# Minibinder design against 6,7-dimethyl-8-ribityllumazine synthase

A helical phenylalanine, flanked by other aromatic rings and a histidine-rich loop, marks this site on 6,7-dimethyl-8-ribityllumazine synthase. All structures and binding effects described here were computed and still await experimental testing.

Target sequence: MQPSAIDSKSKNHQGERVAFIQACWHKEIVDQSRKGFVAEMLAQGYQESEIDFFEVGGAFEIPLHAKLLAKSGRYAGIVAAGMVVDGGIYRHEFVAQSVISGLMQVQLETEVPVFSVVLTPHHFHAGEEHQKFFFEHFVHKGQEAAKTCADTLHKMRALRRSEPRAVAV

Starting binder: SNFVNWEELEASMKRLAYYIEEKGIEDPEEIADMMLDLADFEGAIFTEEQYEEIRERMIEIAEEVDDPDEMAERMVELVKEYQ

This is the structural model for those sequences.
């Protein structure tokens, strides 16, 4: 077996699965982040069949689903994508902070890393150039989440295996 | 509140400022709305009162600054003041 301490991230992920949880509200935008995420994970050497997709009604529901998926033992990492928009009863900043804090708590409690693409606009403007710019921007957000996911999973594999190897790449 | 990846925000603000120039977007309110939405999307958190205040200040920057690099820098620094 080849040493892999600084090897390609993709070569050492066999058997690891990732969960992608997405909120259905503003699905067109969230789908862009999923598109970017999948494309980058494939570029990193993952197979699309190694990613499981889950839909929830809104961003407020993401932390519980992430916890249940993390506790299942099936996933090396969890990606959470969704928009937090003013939800009526609660102020936007409270909802956004609660979702993000919940995701942080999940990863610390379960030791399964959680990667957030949770978007928190106060408003979602309808202007044509506005929509065009952000439509592409969310692809970038998905790509960045995938890069962070692959890098983190690689580093955690090394940390959990414990002993460093003497081979440089 | 403070989960902003400042490197990503800086890069994104620059991309947006150049997009604004490329498309000839001149309305300061539209520019401010795009910049503020970008800050929201990158993880900035504002109270409703802060949101209204920073929006007006972004309009002022959009009225005063034509250079995309300077605009991006000013917008990022403004977001930092509220975080």
């Amino acid at each position: 077996m080849q040493p892999s301490a600084i090897d390609s991230k993709s070569k050492n992920h066999q058997g690891e699965r990732v969960a992608f949880i997405q909120a259905c509200w503003h699905k067109e935008i969230v789908d862009q982040s999923r598109k970017g995420f999948v494309a980058e994970m494939l570029a990193q050497g993952y197979q699309e069949s190694e990613i499981d997709f889950f839909e929830v009604g809104g961003a407020f529901e993401i932390p519980l689903h992430a916890k249940l998926l993390a506790k299942s033992g099936r996933y090396a990492g969890i990606v959470a994508a969704g928009m937090v928009v003013d939800g009526g009863i609660y102020r936007h900043e409270f909802v956004a902070q609660s979702v993000i804090s919940g995701l942080m708590q999940v990863q610390l409690e379960t030791e399964v890393p959680v990667f957030s693409v949770v978007l928190t606009p106060h408003h979602f403007h309808a202007g044509e150039e506005h929509q065009k710019f952000f439509f592409e921007h969310f692809v970038h957000k998905g790509q960045e989440a995938a890069k962070t996911c692959a890098d983190t999973l690689h580093k955690m594999r090394a940390l959990r295996r414990s002993e460093p190897r003497a081979v440089a790449v | 509140s403070n989960f902003v990846n400042w490197e990503e925000l800086e890069a994104s603000m620059k991309r947006l400022a150049y997009y604004i120039e490329e498309k000839g977007i001149e309305d300061p309110e539209e520019i401010a709305d795009m910049m503020l939405d970008l800050a929201d999307f990158e993880g900035a958190i504002f109270t409703e009162e802060q949101y209204e205040e920073i929006r007006e200040r972004m309009i002022e920057i959009a009225e005063e600054v034509d250079d995309p690099d300077e605009m991006a820098e000013r917008m990022v620094e403004l977001v930092k003041e509220y975080q």

The binder had 83 residues, so any higher number belongs to the target. Its helix 1 lay against that phenylalanine, F133, helix 2 spanned the neighbouring rings and the P121–H125 loop, and helix 3 reached H123. Each round mutated the template, the best design up to that point.

## Round 1: Y19F, D37F, F41I

On helix 1, Y19 touched F133 and hydrogen-bonded to E129. On helix 2, D37 hydrogen-bonded to H125 and H130, while F41 met P121, F124, F134 and F138. The mutant was predicted to bind more strongly and became the template. F19 kept both neighbours, F37 spread across P121, H123, H125, H130, F134 and F138, and I41 reached L119. Broader nonpolar packing probably helped, though no single mutation could be credited.

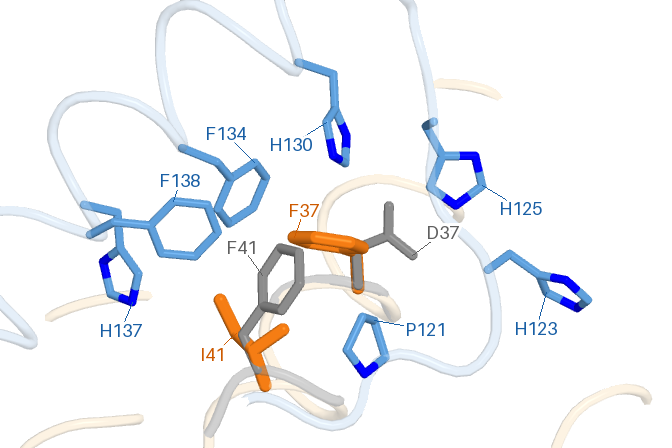
D37F and F41I near P121, H130 and F134, with old side chains gray, new ones orange and target residues blue. In every panel, a dashed line is a polar contact in that particular model; a bond that most other predictions lack is treated as absent in the text.

## Round 2: S12K, I25H, I41N

S12 on helix 1 grazed F133 and H137, loop residue I25 touched E129, and I41 sat among hydrophobic target residues. Judged against the template, these mutations conferred greatly diminished predicted binding. No reliable pose emerged, although burying polar N41 was a plausible cost.

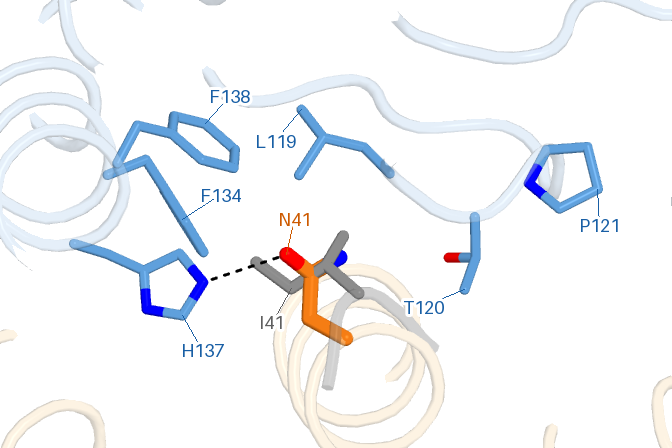
I41N among target L119, P121, F134 and F138.

## Round 3: L16V

L16 on helix 1 rested against F133. Predicted affinity fell sharply versus the template. V16 still reached F133, but binder F19 and K23 lost E129, suggesting that the shorter, branched side chain changed how the helix sat.

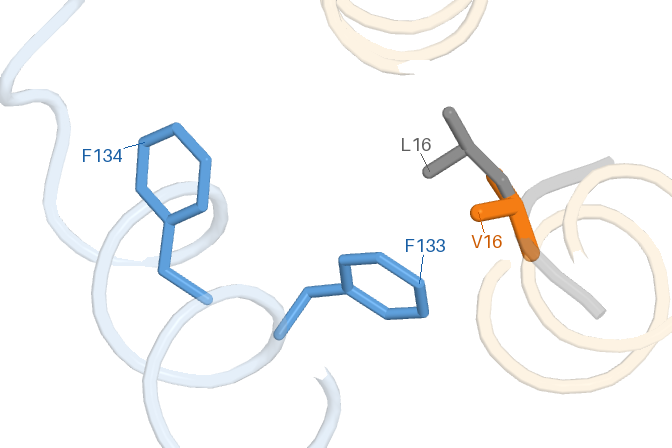
L16V beside target F133 and F134.

## Round 4: F3I, D33Q, E48L

Loop residue F3 had no steady target contact, D33 on helix 2 touched H125, and E48 on helix 3 grazed H122. Once mutated, the design became a weaker binder in the model. Q33 kept H125 and L48 stayed marginal, while binder F37 traded H125 for F124. These small shifts offered no clear explanation.

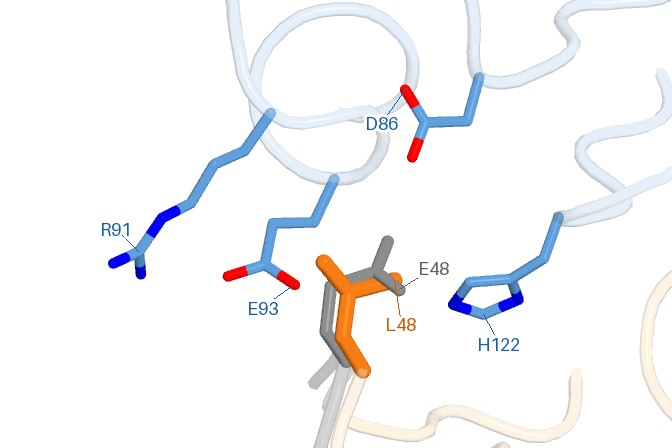
E48L near target D86 and H122.

## Round 5: F37Q, E42N, E48N

F37 covered the target's aromatic patch, E42 on helix 2 bonded to H137 and K141, and E48 grazed H122. This variant was predicted to bind far more weakly than the template. Q37 touched only F124 and F134, and N42 kept the H137 hydrogen bond without the K141 salt bridge. Either loss could have mattered.

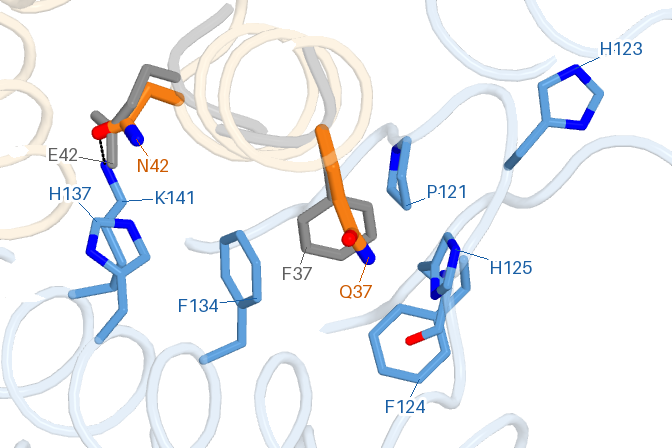
F37Q and E42N near target F124, F134, H137 and K141.

## Round 6: L16F, E48M, Y51A

L16 contacted F133, E48 grazed H122, and Y51 on helix 3 lay against H122 and H123. Relative to the template, the mutations conferred much poorer computed binding. The binder could not be placed confidently; crowding by F16 and removal of the Y51 ring were possible causes.

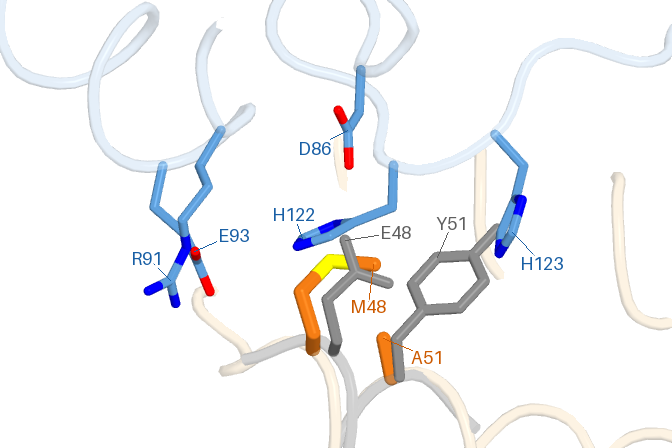
E48M and Y51A near target H122 and H123.

## Round 7: F19N

F19 leaned on E129 and F133. Modelled affinity dropped far below the template's. N19 only brushed F133 and E136, the pose shifted, and binder R15 and L16 left F133. The ring had probably helped hold helix 1 in place.

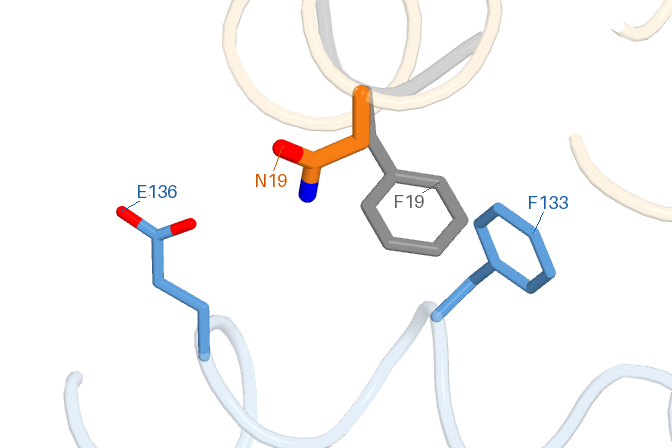
F19N near target F133 and E136, with the old binder overlaid on the new pose.

## Round 8: R15Q, D33Y, E48Q

R15 on helix 1 touched F133, D33 touched H125, and E48 grazed H122. With these mutations, predicted binding became neither appreciably tighter nor weaker, and the template stayed. Q15 kept F133, while Y33 added H123, H130 and a hydrogen bond to the H125 backbone, apparently without net benefit.

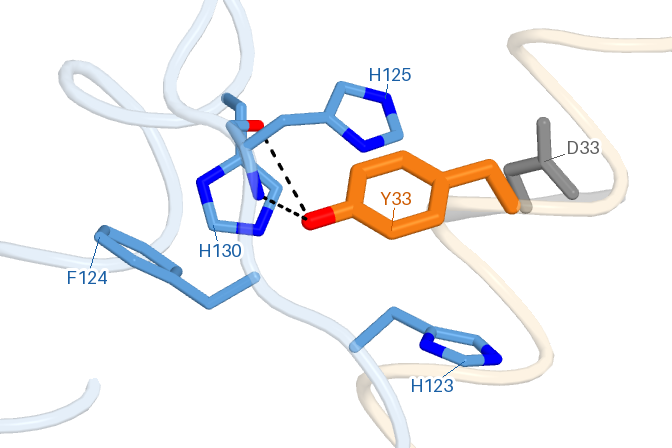
D33Y beside target H123, H125 and H130.

## Round 9: E42Y

E42 hydrogen-bonded to H137 and formed a salt bridge with K141. The mutant was predicted to bind much more weakly than the template. Y42 kept the hydrogen bond and touched both residues, which pointed to the lost charge as a likely cause.

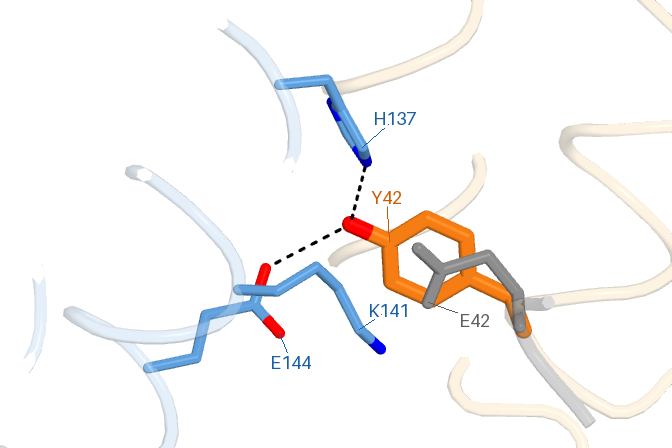
E42Y beside target H137 and K141.

## Round 10: R15L

R15 lay against F133. Judged against the template, R15L conferred essentially no change in predicted binding and was not kept. L15 made the same contact, suggesting that arginine's aliphatic stem mattered more than its charge.

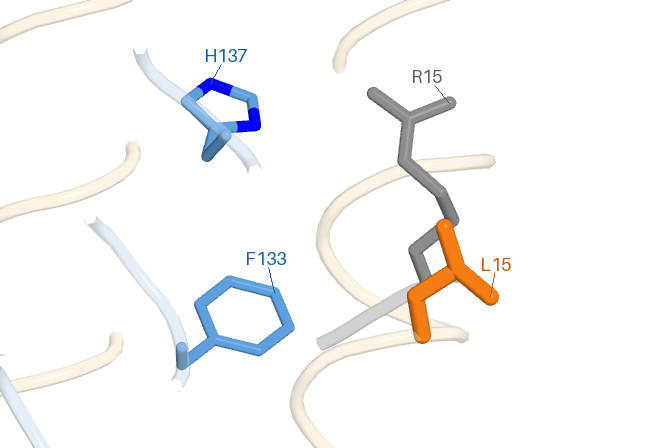
R15L near target F133 and H137.

## Round 11: D40V

D40 on helix 2 touched P121 and hydrogen-bonded to H122's side chain and backbone, with another backbone bond to T120. Computed affinity diminished versus the template. V40 retained only P121, so the missing hydrogen bonds probably contributed.

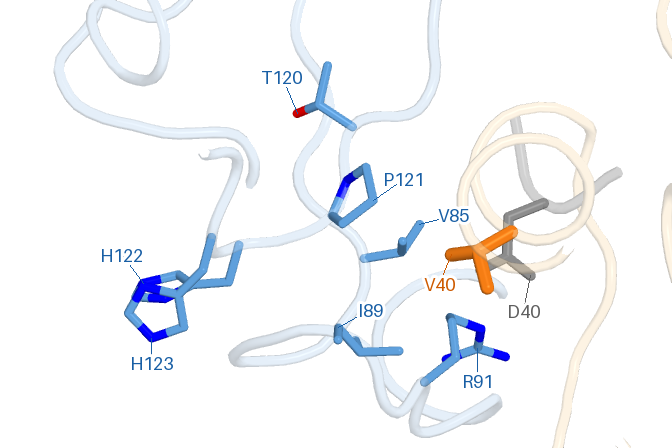
D40V beside target T120, P121 and H122.

## Round 12: F37D, D40E, I54A

F37 covered the aromatic patch, D40 held H122, and I54 on helix 3 had no steady target contact. Once mutated, the binder was predicted to be about as tight as the template, which stayed. D37 restored hydrogen bonds to H125 and H130, and E40 kept those to H122. Polar bonding may have replaced packing, or opposing effects may have cancelled.

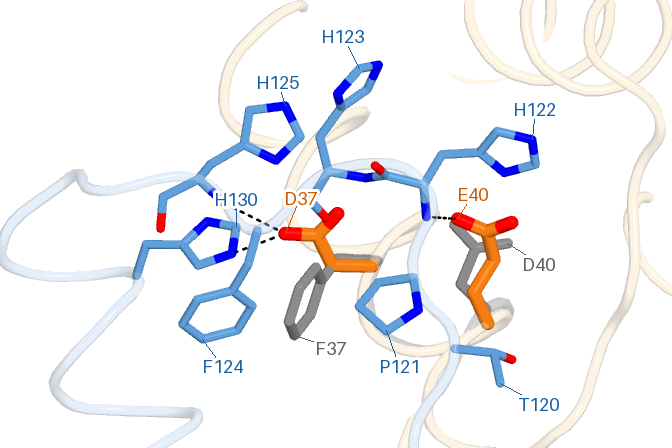
F37D and D40E near target H122, H125 and H130.

## Round 13: D40N

D40 engaged T120, P121 and H122. The mutant was expected to bind about as strongly as the template and was not adopted. N40 lost the bond to H122's side chain but kept the backbone bonds to T120 and H122, while binder I41 gained H137 and K141. Negative charge therefore seemed dispensable here.

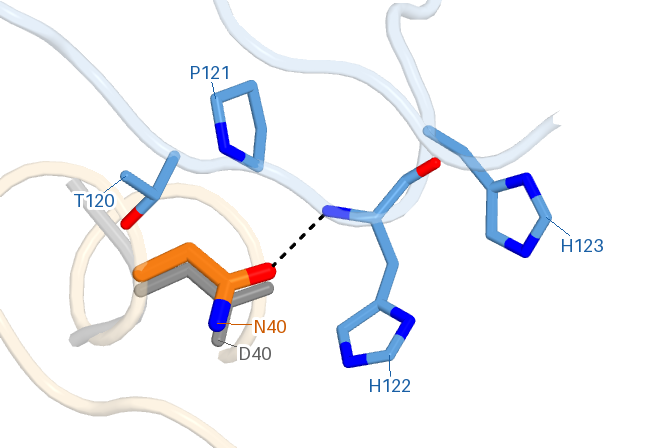
D40N beside target T120, P121 and H122.

## Round 14: M34Y, F37E, Y51N

M34 on helix 2 touched H130, F37 covered the aromatic patch, and Y51 met H122 and H123. Against the template, the mutations conferred diminished predicted binding. Y34 hydrogen-bonded to H130's backbone and E37 to H125 and H130, but N51 disengaged and the binder lost its packing against E129. Those losses may have outweighed the new bonds.

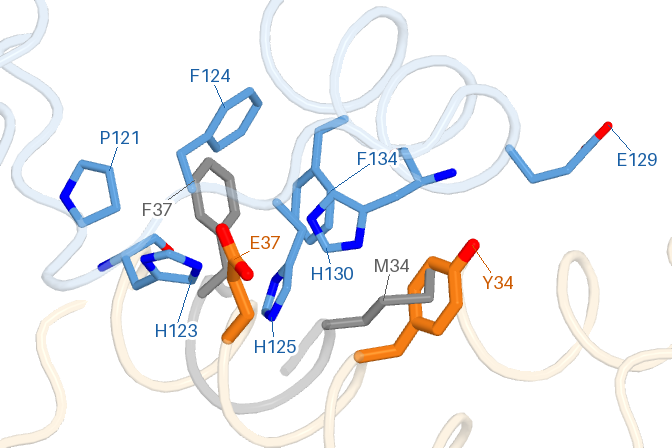
F37E and M34Y near target H125, H130 and F134.

## Round 15: D40E

D40 gripped the target loop from T120 to H122. Predicted affinity improved, and this mutant became the template. E40 kept P121 and the H122 hydrogen bonds, although the backbone bonds from this position to T120 and from binder F46 to H122 disappeared. The longer side chain may have reached H122 with less strain, but the contacts alone did not explain the gain.

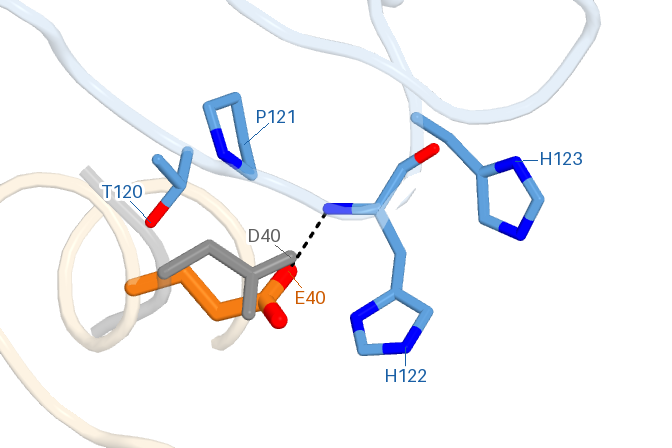
D40E beside target T120, P121 and H122.

## Round 16: E8K, L38Q, E40D

E8 on helix 1 hydrogen-bonded to H140 near the like-charged E144, L38 on helix 2 touched F134 and H137, and E40 held H122. With these mutations, the design became a far weaker binder in the model. K8 formed a salt bridge with E144, Q38 lost H137, and D40 kept H122. Reversing the previous gain and placing a polar group against F134 probably outweighed the new charge pair.

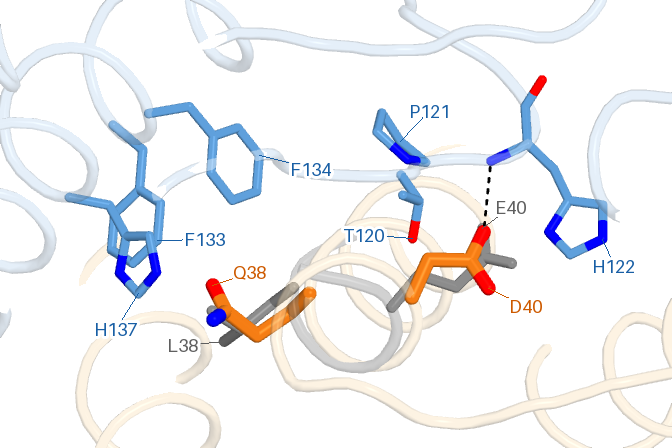
E40D and L38Q near target H122, F134 and H137.

## Round 17: R15V, F19I, E40M

R15 and F19 contacted F133, F19 also met E129, and E40 hydrogen-bonded to H122. This variant was predicted to bind far more weakly than the template. V15 and I19 kept F133, but I19 missed E129 and M40 touched only P121. The loss of H122 echoed D40V and likely contributed.

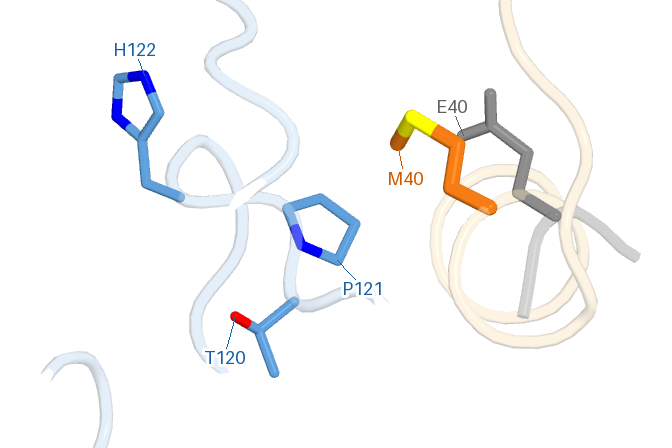
E40M beside target T120, P121 and H122.

## Round 18: Y51R

Y51 rested against H122 and H123. Judged against the template, Y51R conferred weaker computed binding. R51 kept only H122, although binder F37 picked up H123. A flat ring probably suited this histidine pair better than a flexible cation.

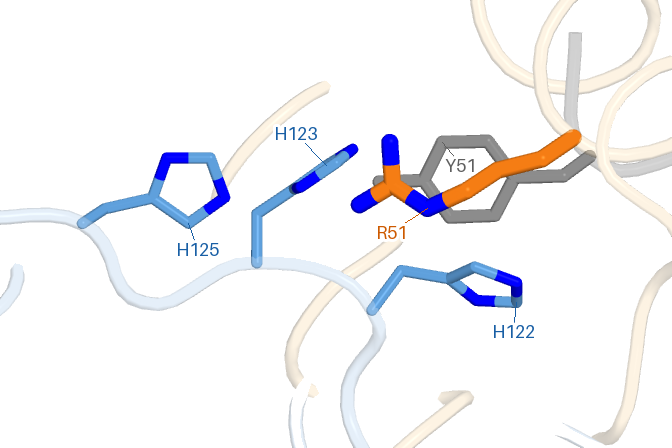
Y51R near target H122, H123 and H125.

## The final design: Y19F, D37F, D40E, F41I

The best design came from round 15, carried the round 1 mutations, and was predicted to bind far more strongly than the start, with a confidently modelled interface.

Final binder: SNFVNWEELEASMKRLAYFIEEKGIEDPEEIADMMLFLAEIEGAIFTEEQYEEIRERMIEIAEEVDDPDEMAERMVELVKEYQ

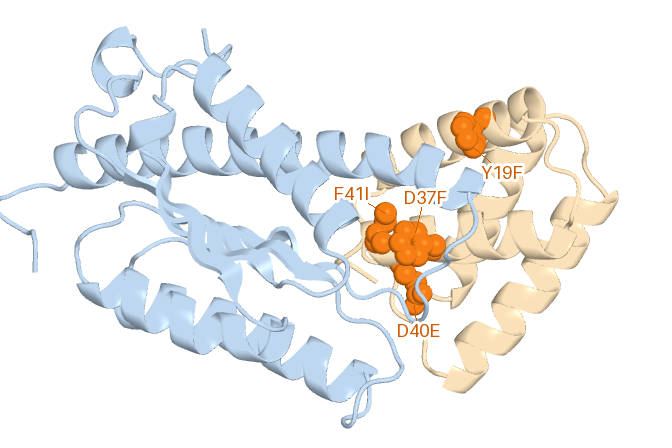
The final complex, with the target pale blue, the binder pale orange and side chains that differ from the start as orange spheres.

## What this target wants from a binder

The predictions favored a nonpolar face on helix 2, with binder F37, L38 and I41 gathered around target F134. Aspartate at 37 was tolerated, but only in a combination that included the beneficial D40E. Beside this face, they favored glutamate at 40 to hydrogen-bond with H122 and at 42 to pair with K141. On either flank, they favored L16 and F19 against target F133, and Y51 against H122 and H123. Binder position 15 accepted leucine as readily as arginine.

Single mutations argued against valine at 16 or 40, asparagine at 19, tyrosine at 42 and arginine at 51. Polar amides at 37, 38 and 41 also looked unfavorable, though each was tested only alongside other mutations. New hydrogen bonds or salt bridges brought no predicted gain in variants that gave up established packing.